# Mutating a nanobody against a two-component response regulator

The binder covers a patch of helices and adjoining loops on a two-component response regulator from Paeniglutamicibacter gangotriensis. Much of this surface is nonpolar, including a proline-rich stretch near the end of the chain, with arginines and an aspartate adding charge. The sequence shown may be just one domain of the protein.

Target: MDRPCAVDVRAPRVAREATAQLSVRETDVLILLGAGFSNAQIGSRVHLTEDTVKGHVSAILLKLGAGNQVQAAVVAHQAGLVPPGS

Starting binder, a 126-residue nanobody: DVQLVESGGGLVQAGGSLRLSCAASGFTYESIMEYWGRQAPGKGREWVSGIIRVADLPAYASSVKGRFTISRDNAKNTLYLQMNNLKPEDTALYYCVKQVLVPLPGSGGTAQFDYWGQGTQVTVSS

In silico complex, binder last:
Amino acid sequence: MDRPCAVDVRAPRVAREATAQLSVRETDVLILLGAGFSNAQIGSRVHLTEDTVKGHVSAILLKLGAGNQVQAAVVAHQAGLVPPGS
Amino acid sequence: DVQLVESGGGLVQAGGSLRLSCAASGFTYESIMEYWGRQAPGKGREWVSGIIRVADLPAYASSVKGRFTISRDNAKNTLYLQMNNLKPEDTALYYCVKQVLVPLPGSGGTAQFDYWGQGTQVTVSS
Repeated sequence: MDRPCAVDVRAPRVAREATAQLSVRETDVLILLGAGFSNAQIGSRVHLTEDTVKGHVSAILLKLGAGNQVQAAVVAHQAGLVPPGS
Repeated sequence: DVQLVESGGGLVQAGGSLRLSCAASGFTYESIMEYWGRQAPGKGREWVSGIIRVADLPAYASSVKGRFTISRDNAKNTLYLQMNNLKPEDTALYYCVKQVLVPLPGSGGTAQFDYWGQGTQVTVSS
């Protein structure tokens, strides 16, 4: 039951409010990250270098208050940006 | 002005097939995900299958994987669900959802909107 997380991202409304801070491009990156794509794979899909993708990921983490990509992916799932159970 | 219309439901015997359609009209912004959900009598809503638009990636709930196939006709702006080997537990009201992301120029952020169809009934007799 108690699986500590820095932020309670299981509430869909809270997660959607957090992701509303993201631009369209940052949201595209978050969706792919939540779908399990690597930074290199994300870059290929959205036509960005891996280094640029890393910059977007850093901005996403800051805006979401997430400590790492796994926490950001949890937020993406809770916001309904990726299929449940992915 | 925005409209989602499902069709293709009906009564079918177990083991049979149906193809559902969701025709979309009046949308200005591209979707981030389009999906099918279902709701059986007296039960909560269940996510069934969707397409993640930026990844061009179909996804399926484990209960339907291998039996259902999702696809899209971009020219008709229509989402399909091919349902094969239907089982009585697939009986439900099937609805489509289109999730769109609208940029907010003033803030640099975005707004997410979910649009829901009315649904089409699928009944699988044993």

All structures and binding effects here come from computation, not measurement. Numbering runs sequentially along each chain rather than by an antibody scheme. Each mutant changes one binder residue in the parent, the best design so far, and replaces that parent only if it ranks higher.

## D56G

Binder D56, in CDR2, only grazes target R45. Prediction for D56G against the parent: far worse. The mutant cannot be placed reliably on the target. So faint a contact does not explain the loss, though glycine may make the loop too flexible.

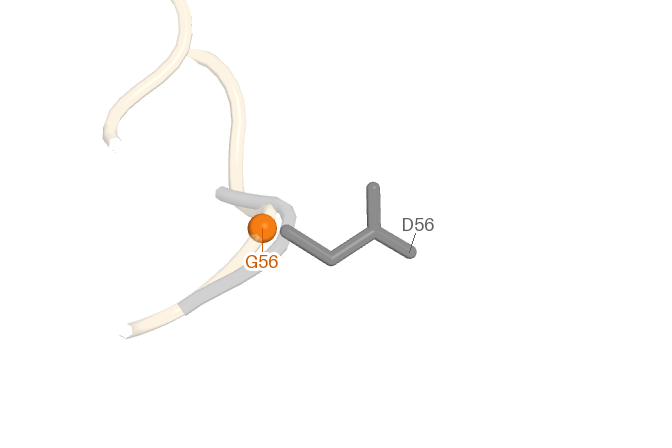
D56G overlaid on the parent's pose, with the old side chain gray and the new residue orange; target residues, blue in close-ups, are too distant to appear here. In every panel, a dashed line is a polar contact in that particular model; the description keeps to bonds found in a majority of the models.

## L101G

Binder L101, in CDR3, rests against target V24 and T27. The L101G mutant is predicted to be much less able to bind. No dependable binding arrangement emerges, probably because removing the side chain takes away the nonpolar cover for this part of the helix.

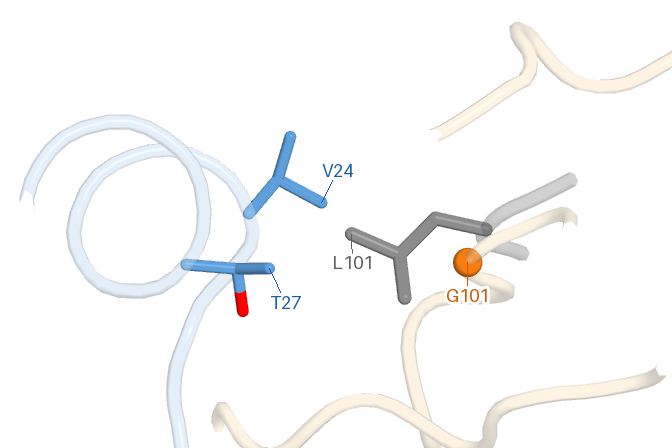
L101G beside target V24 and T27.

## L101F

The same leucine, lying on target V24 and T27, becomes an aromatic residue. The L101F change seems to hurt predicted binding badly. The mutant's position on the target is uncertain. Since glycine also fares poorly, the site appears to need leucine's size and shape as well as its hydrophobicity.

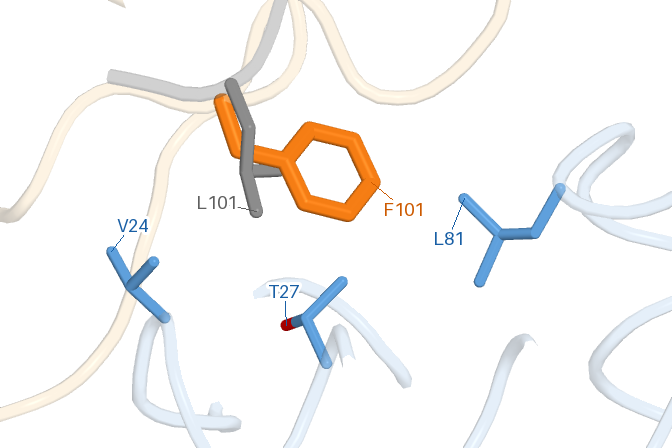
L101F with target V24, T27 and L81.

## D114N

Binder D114, in CDR3, forms a salt bridge with target R16. In the model, D114N strongly disfavors binding. No reliable complex is found. Asparagine keeps roughly the shape of aspartate without its charge, which suggests that the charge pairing is what matters.

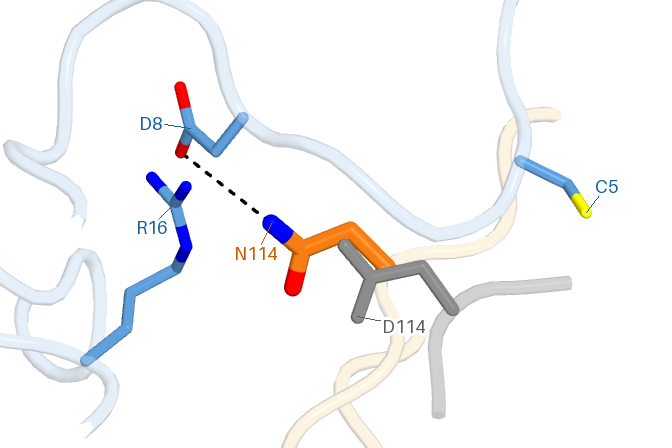
D114N with target C5, D8 and R16.

## I52W

Binder I52, in CDR2, leans on target P83. With I52W, binding is expected to be compromised. The tryptophan reaches target I31, A35, V82 and P83 and hydrogen-bonds to the backbone of L81. These added contacts do not explain the decline, although fitting so large a ring may carry a cost.

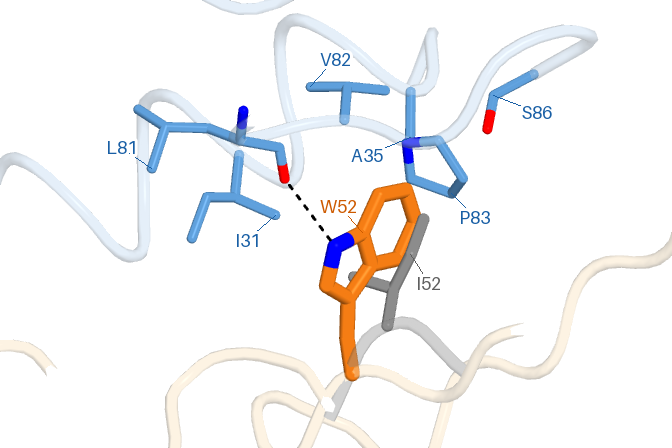
I52W among target I31, A35, L81, V82 and P83.

## Q112I

Binder Q112, in CDR3, lies against target R16. Prediction for Q112I against the parent: better. Isoleucine keeps that contact and adds target L81. A nonpolar side chain plausibly suits both the leucine and the hydrocarbon stem of the arginine. Q112I is carried forward.

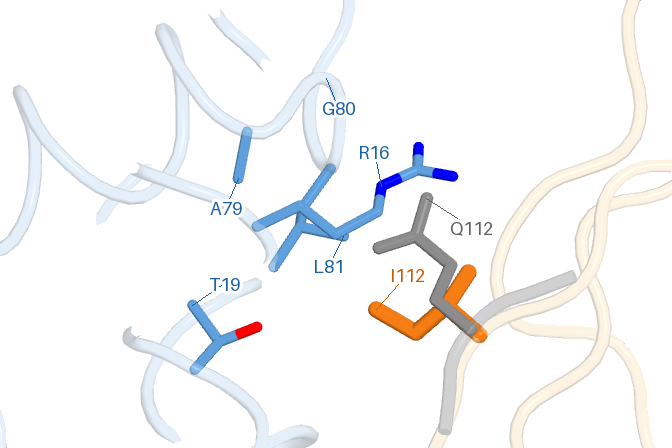
Q112I with target R16, T19, A79, G80 and L81.

## I112F

The newly installed I112, touching target R16 and L81, becomes phenylalanine. The I112F mutant is predicted to be far less able to bind. The ring meets the same partners, but binder A55 loses contact with target F37. The extra bulk may nudge the binder enough to disturb CDR2, and the parent keeps isoleucine.

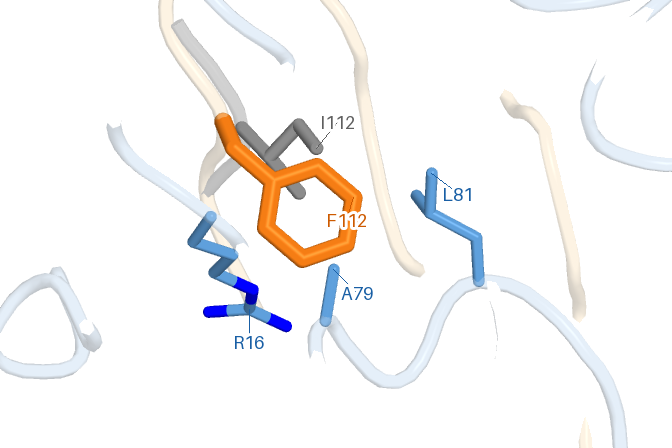
I112F near target R16, A79 and L81, with the parent overlaid on the mutant's pose.

## T110W

Binder T110, in CDR3, makes backbone-to-backbone hydrogen bonds with target A20 and L22. Its side chain also bonds to the L22 backbone, and it sits against target S23 and V24. The T110W change appears to hurt modelled binding severely. The binder finds no convincing placement, probably because an indole cannot fit where the chains approach so closely.

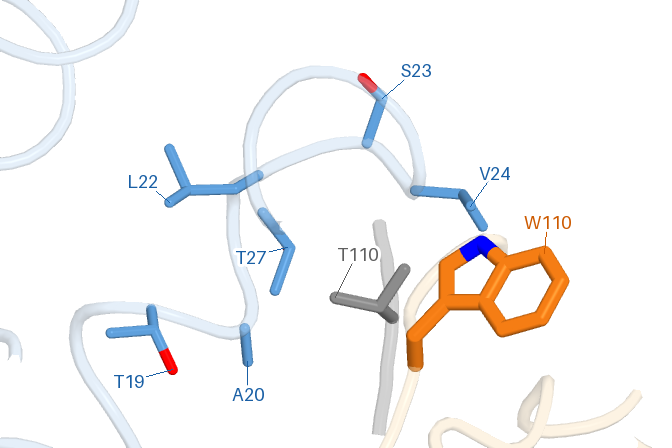
T110W overlaid on the parent's pose, near target A20, L22, S23 and V24.

## A55W

Binder A55, in CDR2, touches target F37 and hydrogen-bonds through its backbone to target R45. At this part of the interface, A55W is computed to disfavor binding strongly. The bound structure is left uncertain. Tryptophan likely needs more room than this site offers.

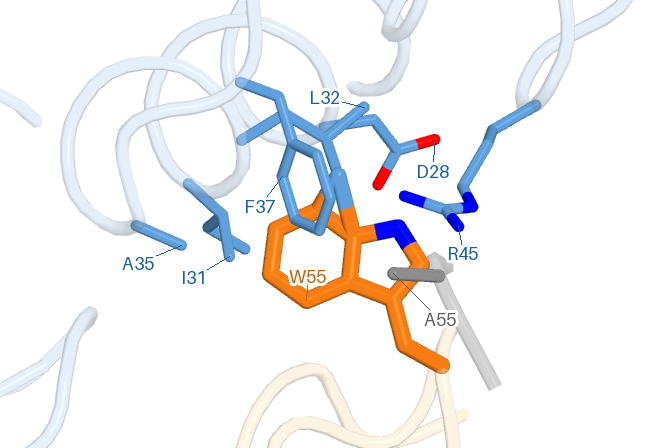
A55W with target L32, A35, F37 and R45.

## T110A

Alanine replaces binder T110, which bonds to the backbone of target A20 and L22 and contacts S23 and V24. With T110A, binding is expected to weaken. The backbone pairing survives, but the side-chain hydrogen bond and packing disappear. The binder shifts, taking its A55 off target F37 and bringing its D114 against the like-charged target D8. Threonine's small side chain thus seems to help hold the whole binder in register.

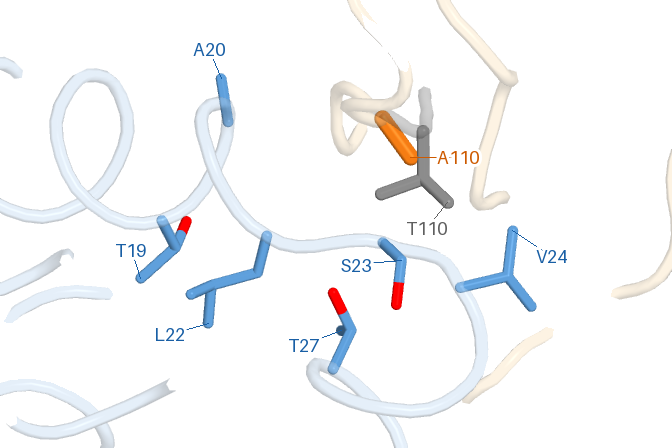
T110A with target A20, L22, S23 and V24.

## G108I

Binder G108, in CDR3, lightly brushes target L22 and S23. Prediction for G108I against the parent: far worse. No trustworthy complex results. The weak original contacts offer little explanation, but a β-branched residue may distort the loop leading into binder T110.

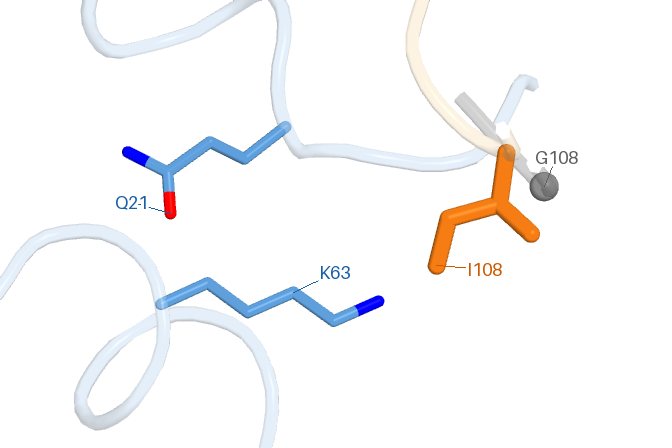
G108I with target Q21 and K63.

## G109S

Binder G109 makes only glancing contact with target A20, Q21 and L22. The G109S mutant is predicted to be less able to bind. Serine settles against target Q21, which does not account for the decline. The loop may favor a backbone shape that glycine adopts more easily.

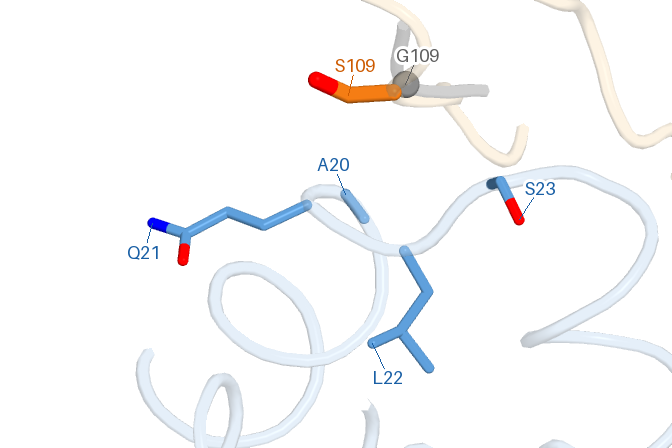
G109S beside target A20, Q21, L22 and S23.

## I32T

Binder I32, in CDR1, contacts target I31. The I32T change seems to help predicted binding. Threonine touches the same residue, so the contacts leave the gain unexplained. A smaller, more polar side chain might suit a partly exposed position. I32T joins Q112I in the parent.

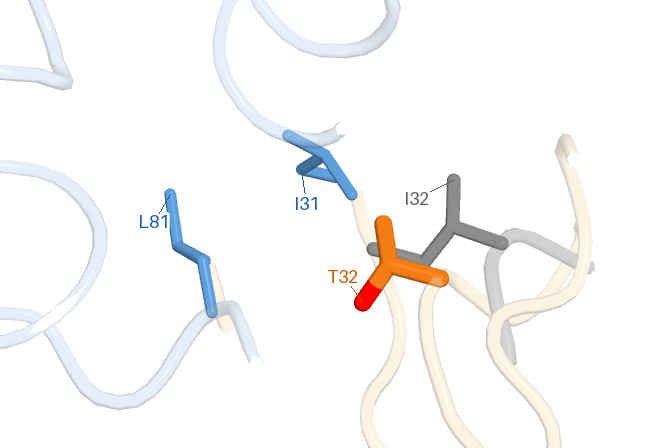
I32T with target I31 and L81.

## G108N

In this parent, binder G108 skims target Q21, L22 and S23. In the model, G108N has a roughly neutral influence on binding. Asparagine stays at the fringe of target L22 and S23. Unlike isoleucine, it readily adopts glycine-like backbone angles, which may be why it is tolerated. The parent retains glycine.

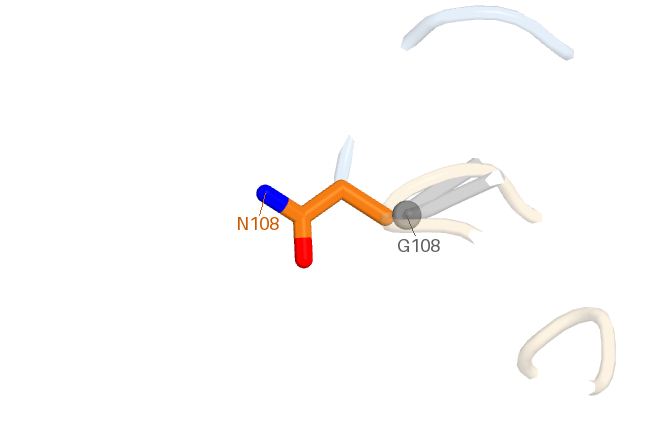
G108N, with no target residue near enough to be drawn.

## V54T

Binder V54, in CDR2, sits against target D28 and L32. With V54T, binding is expected to be badly compromised. Threonine only loosely approaches target L32, R45 and V46. In CDR3, binder L101 loses target V24, while binder T110 trades its packing against target S23 for hydrogen bonds to the S23 and V24 backbone. Since the size barely changes, a hydroxyl in a largely nonpolar spot is the likely cause.

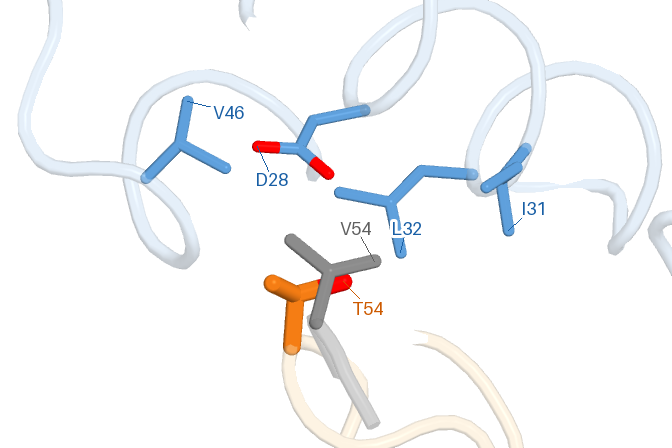
V54T among target D28, I31, L32 and V46.

## E30H

Binder E30, in CDR1, has no lasting contact with the target. Prediction for E30H against the parent: better. Histidine lies against target V24 and D28 and hydrogen-bonds to D28, although binder P103 loses touch with V24. The gain plausibly comes from replacing a like charge near that aspartate with a hydrogen-bond donor. E30H is carried forward.

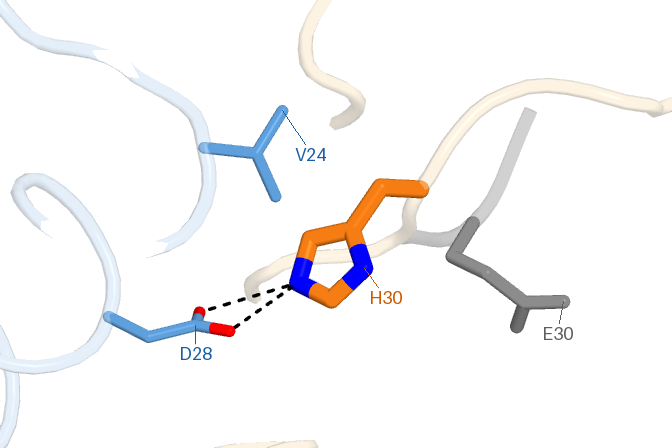
E30H with target V24 and D28.

## I52M

Methionine replaces binder I52, which still rests on target P83. The I52M mutant is predicted to bind about as well as the parent. It keeps P83 and adds target I31 and A35, while binder L57 gains contact with target R45. A flexible chain may fit more easily than tryptophan, yet the wider reach brings no clear benefit, and isoleucine stays.

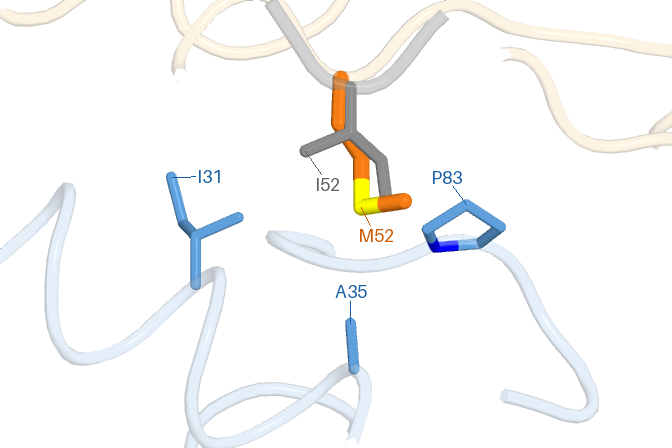
I52M with target I31, A35 and P83.

## A55V

Binder A55 now engages the target through its backbone hydrogen bond to R45. The A55V change seems to make little difference to predicted binding. Valine rests against target L32 and R45, but the hydrogen bond is no longer seen, so gain and loss may cancel. There appears to be room for valine, though not for tryptophan. The parent keeps alanine.

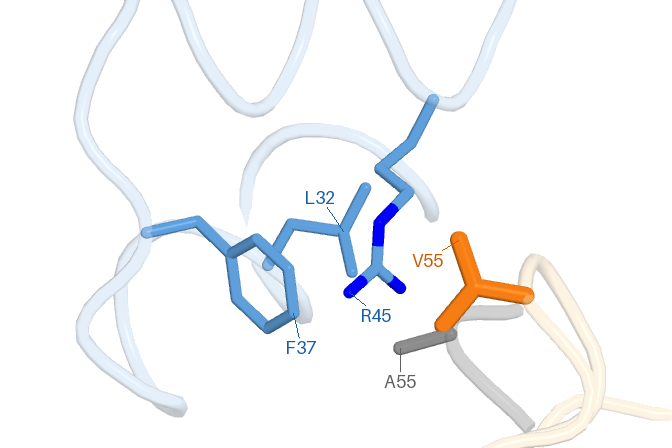
A55V with target L32, F37 and R45.

## V54F

Binder V54, against target D28 and L32, becomes phenylalanine. Here V54F is computed to disfavor binding. The ring keeps both partners and adds target I31 and V46, while binder I52, A55 and Q99 gain packing against target I31, R45 and L81, respectively. The richer contacts do not explain the result. Taken with V54T, it suggests that this position prefers a side chain both small and nonpolar.

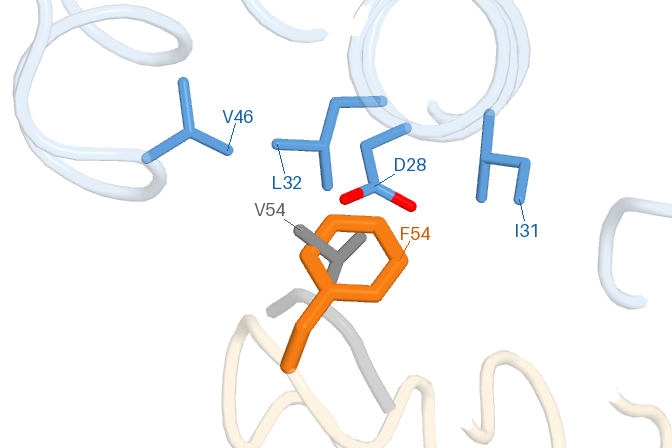
V54F among target D28, I31, L32 and V46.

## The design with E30H, I32T and Q112I

The best design overall carries E30H, I32T and Q112I. Its predicted binding is far better than that of the starting nanobody, and its interface is modelled with confidence.

Final binder: DVQLVESGGGLVQAGGSLRLSCAASGFTYHSTMEYWGRQAPGKGREWVSGIIRVADLPAYASSVKGRFTISRDNAKNTLYLQMNNLKPEDTALYYCVKQVLVPLPGSGGTAIFDYWGQGTQVTVSS

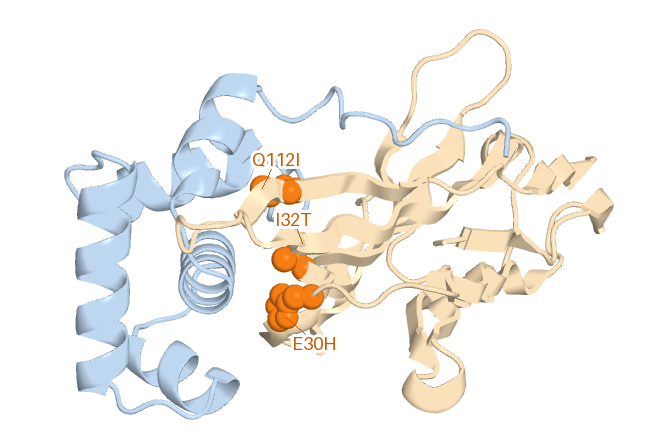
The whole final complex, with the target pale blue, the binder pale orange and the side chains that differ from the start as orange spheres.

## What this target wants from a binder

In CDR3, the predictions favor a negative charge at 114 facing target R16, leucine at 101 over target V24 and T27, and threonine at 110 against the backbone of target A20 and L22. Position 112 does best with aliphatic isoleucine beside target R16 and L81. Glycine is preferred at 109, while 108 accepts glycine or asparagine.

In CDR1, they favor histidine at 30 as a partner for target D28, and threonine at 32 beside target I31. In CDR2, modest nonpolar residues do best: valine at 54, alanine or valine at 55, and isoleucine or methionine at 52. Binder D56 is favored over glycine despite its faint contact. Binder M33, W47 and A59 cover the target's V82 to P84 stretch, and binder Q99 bonds to the backbone of target G80, but these positions are untested.

The predictions argue against large aromatics at binder positions 52, 54, 55, 101, 110 and 112, a hydroxyl at 54, isoleucine at 108, trimming 101 or 110, and neutralizing 114. On this surface, matching a side chain's size and polarity to its site appears to matter more than touching additional target residues.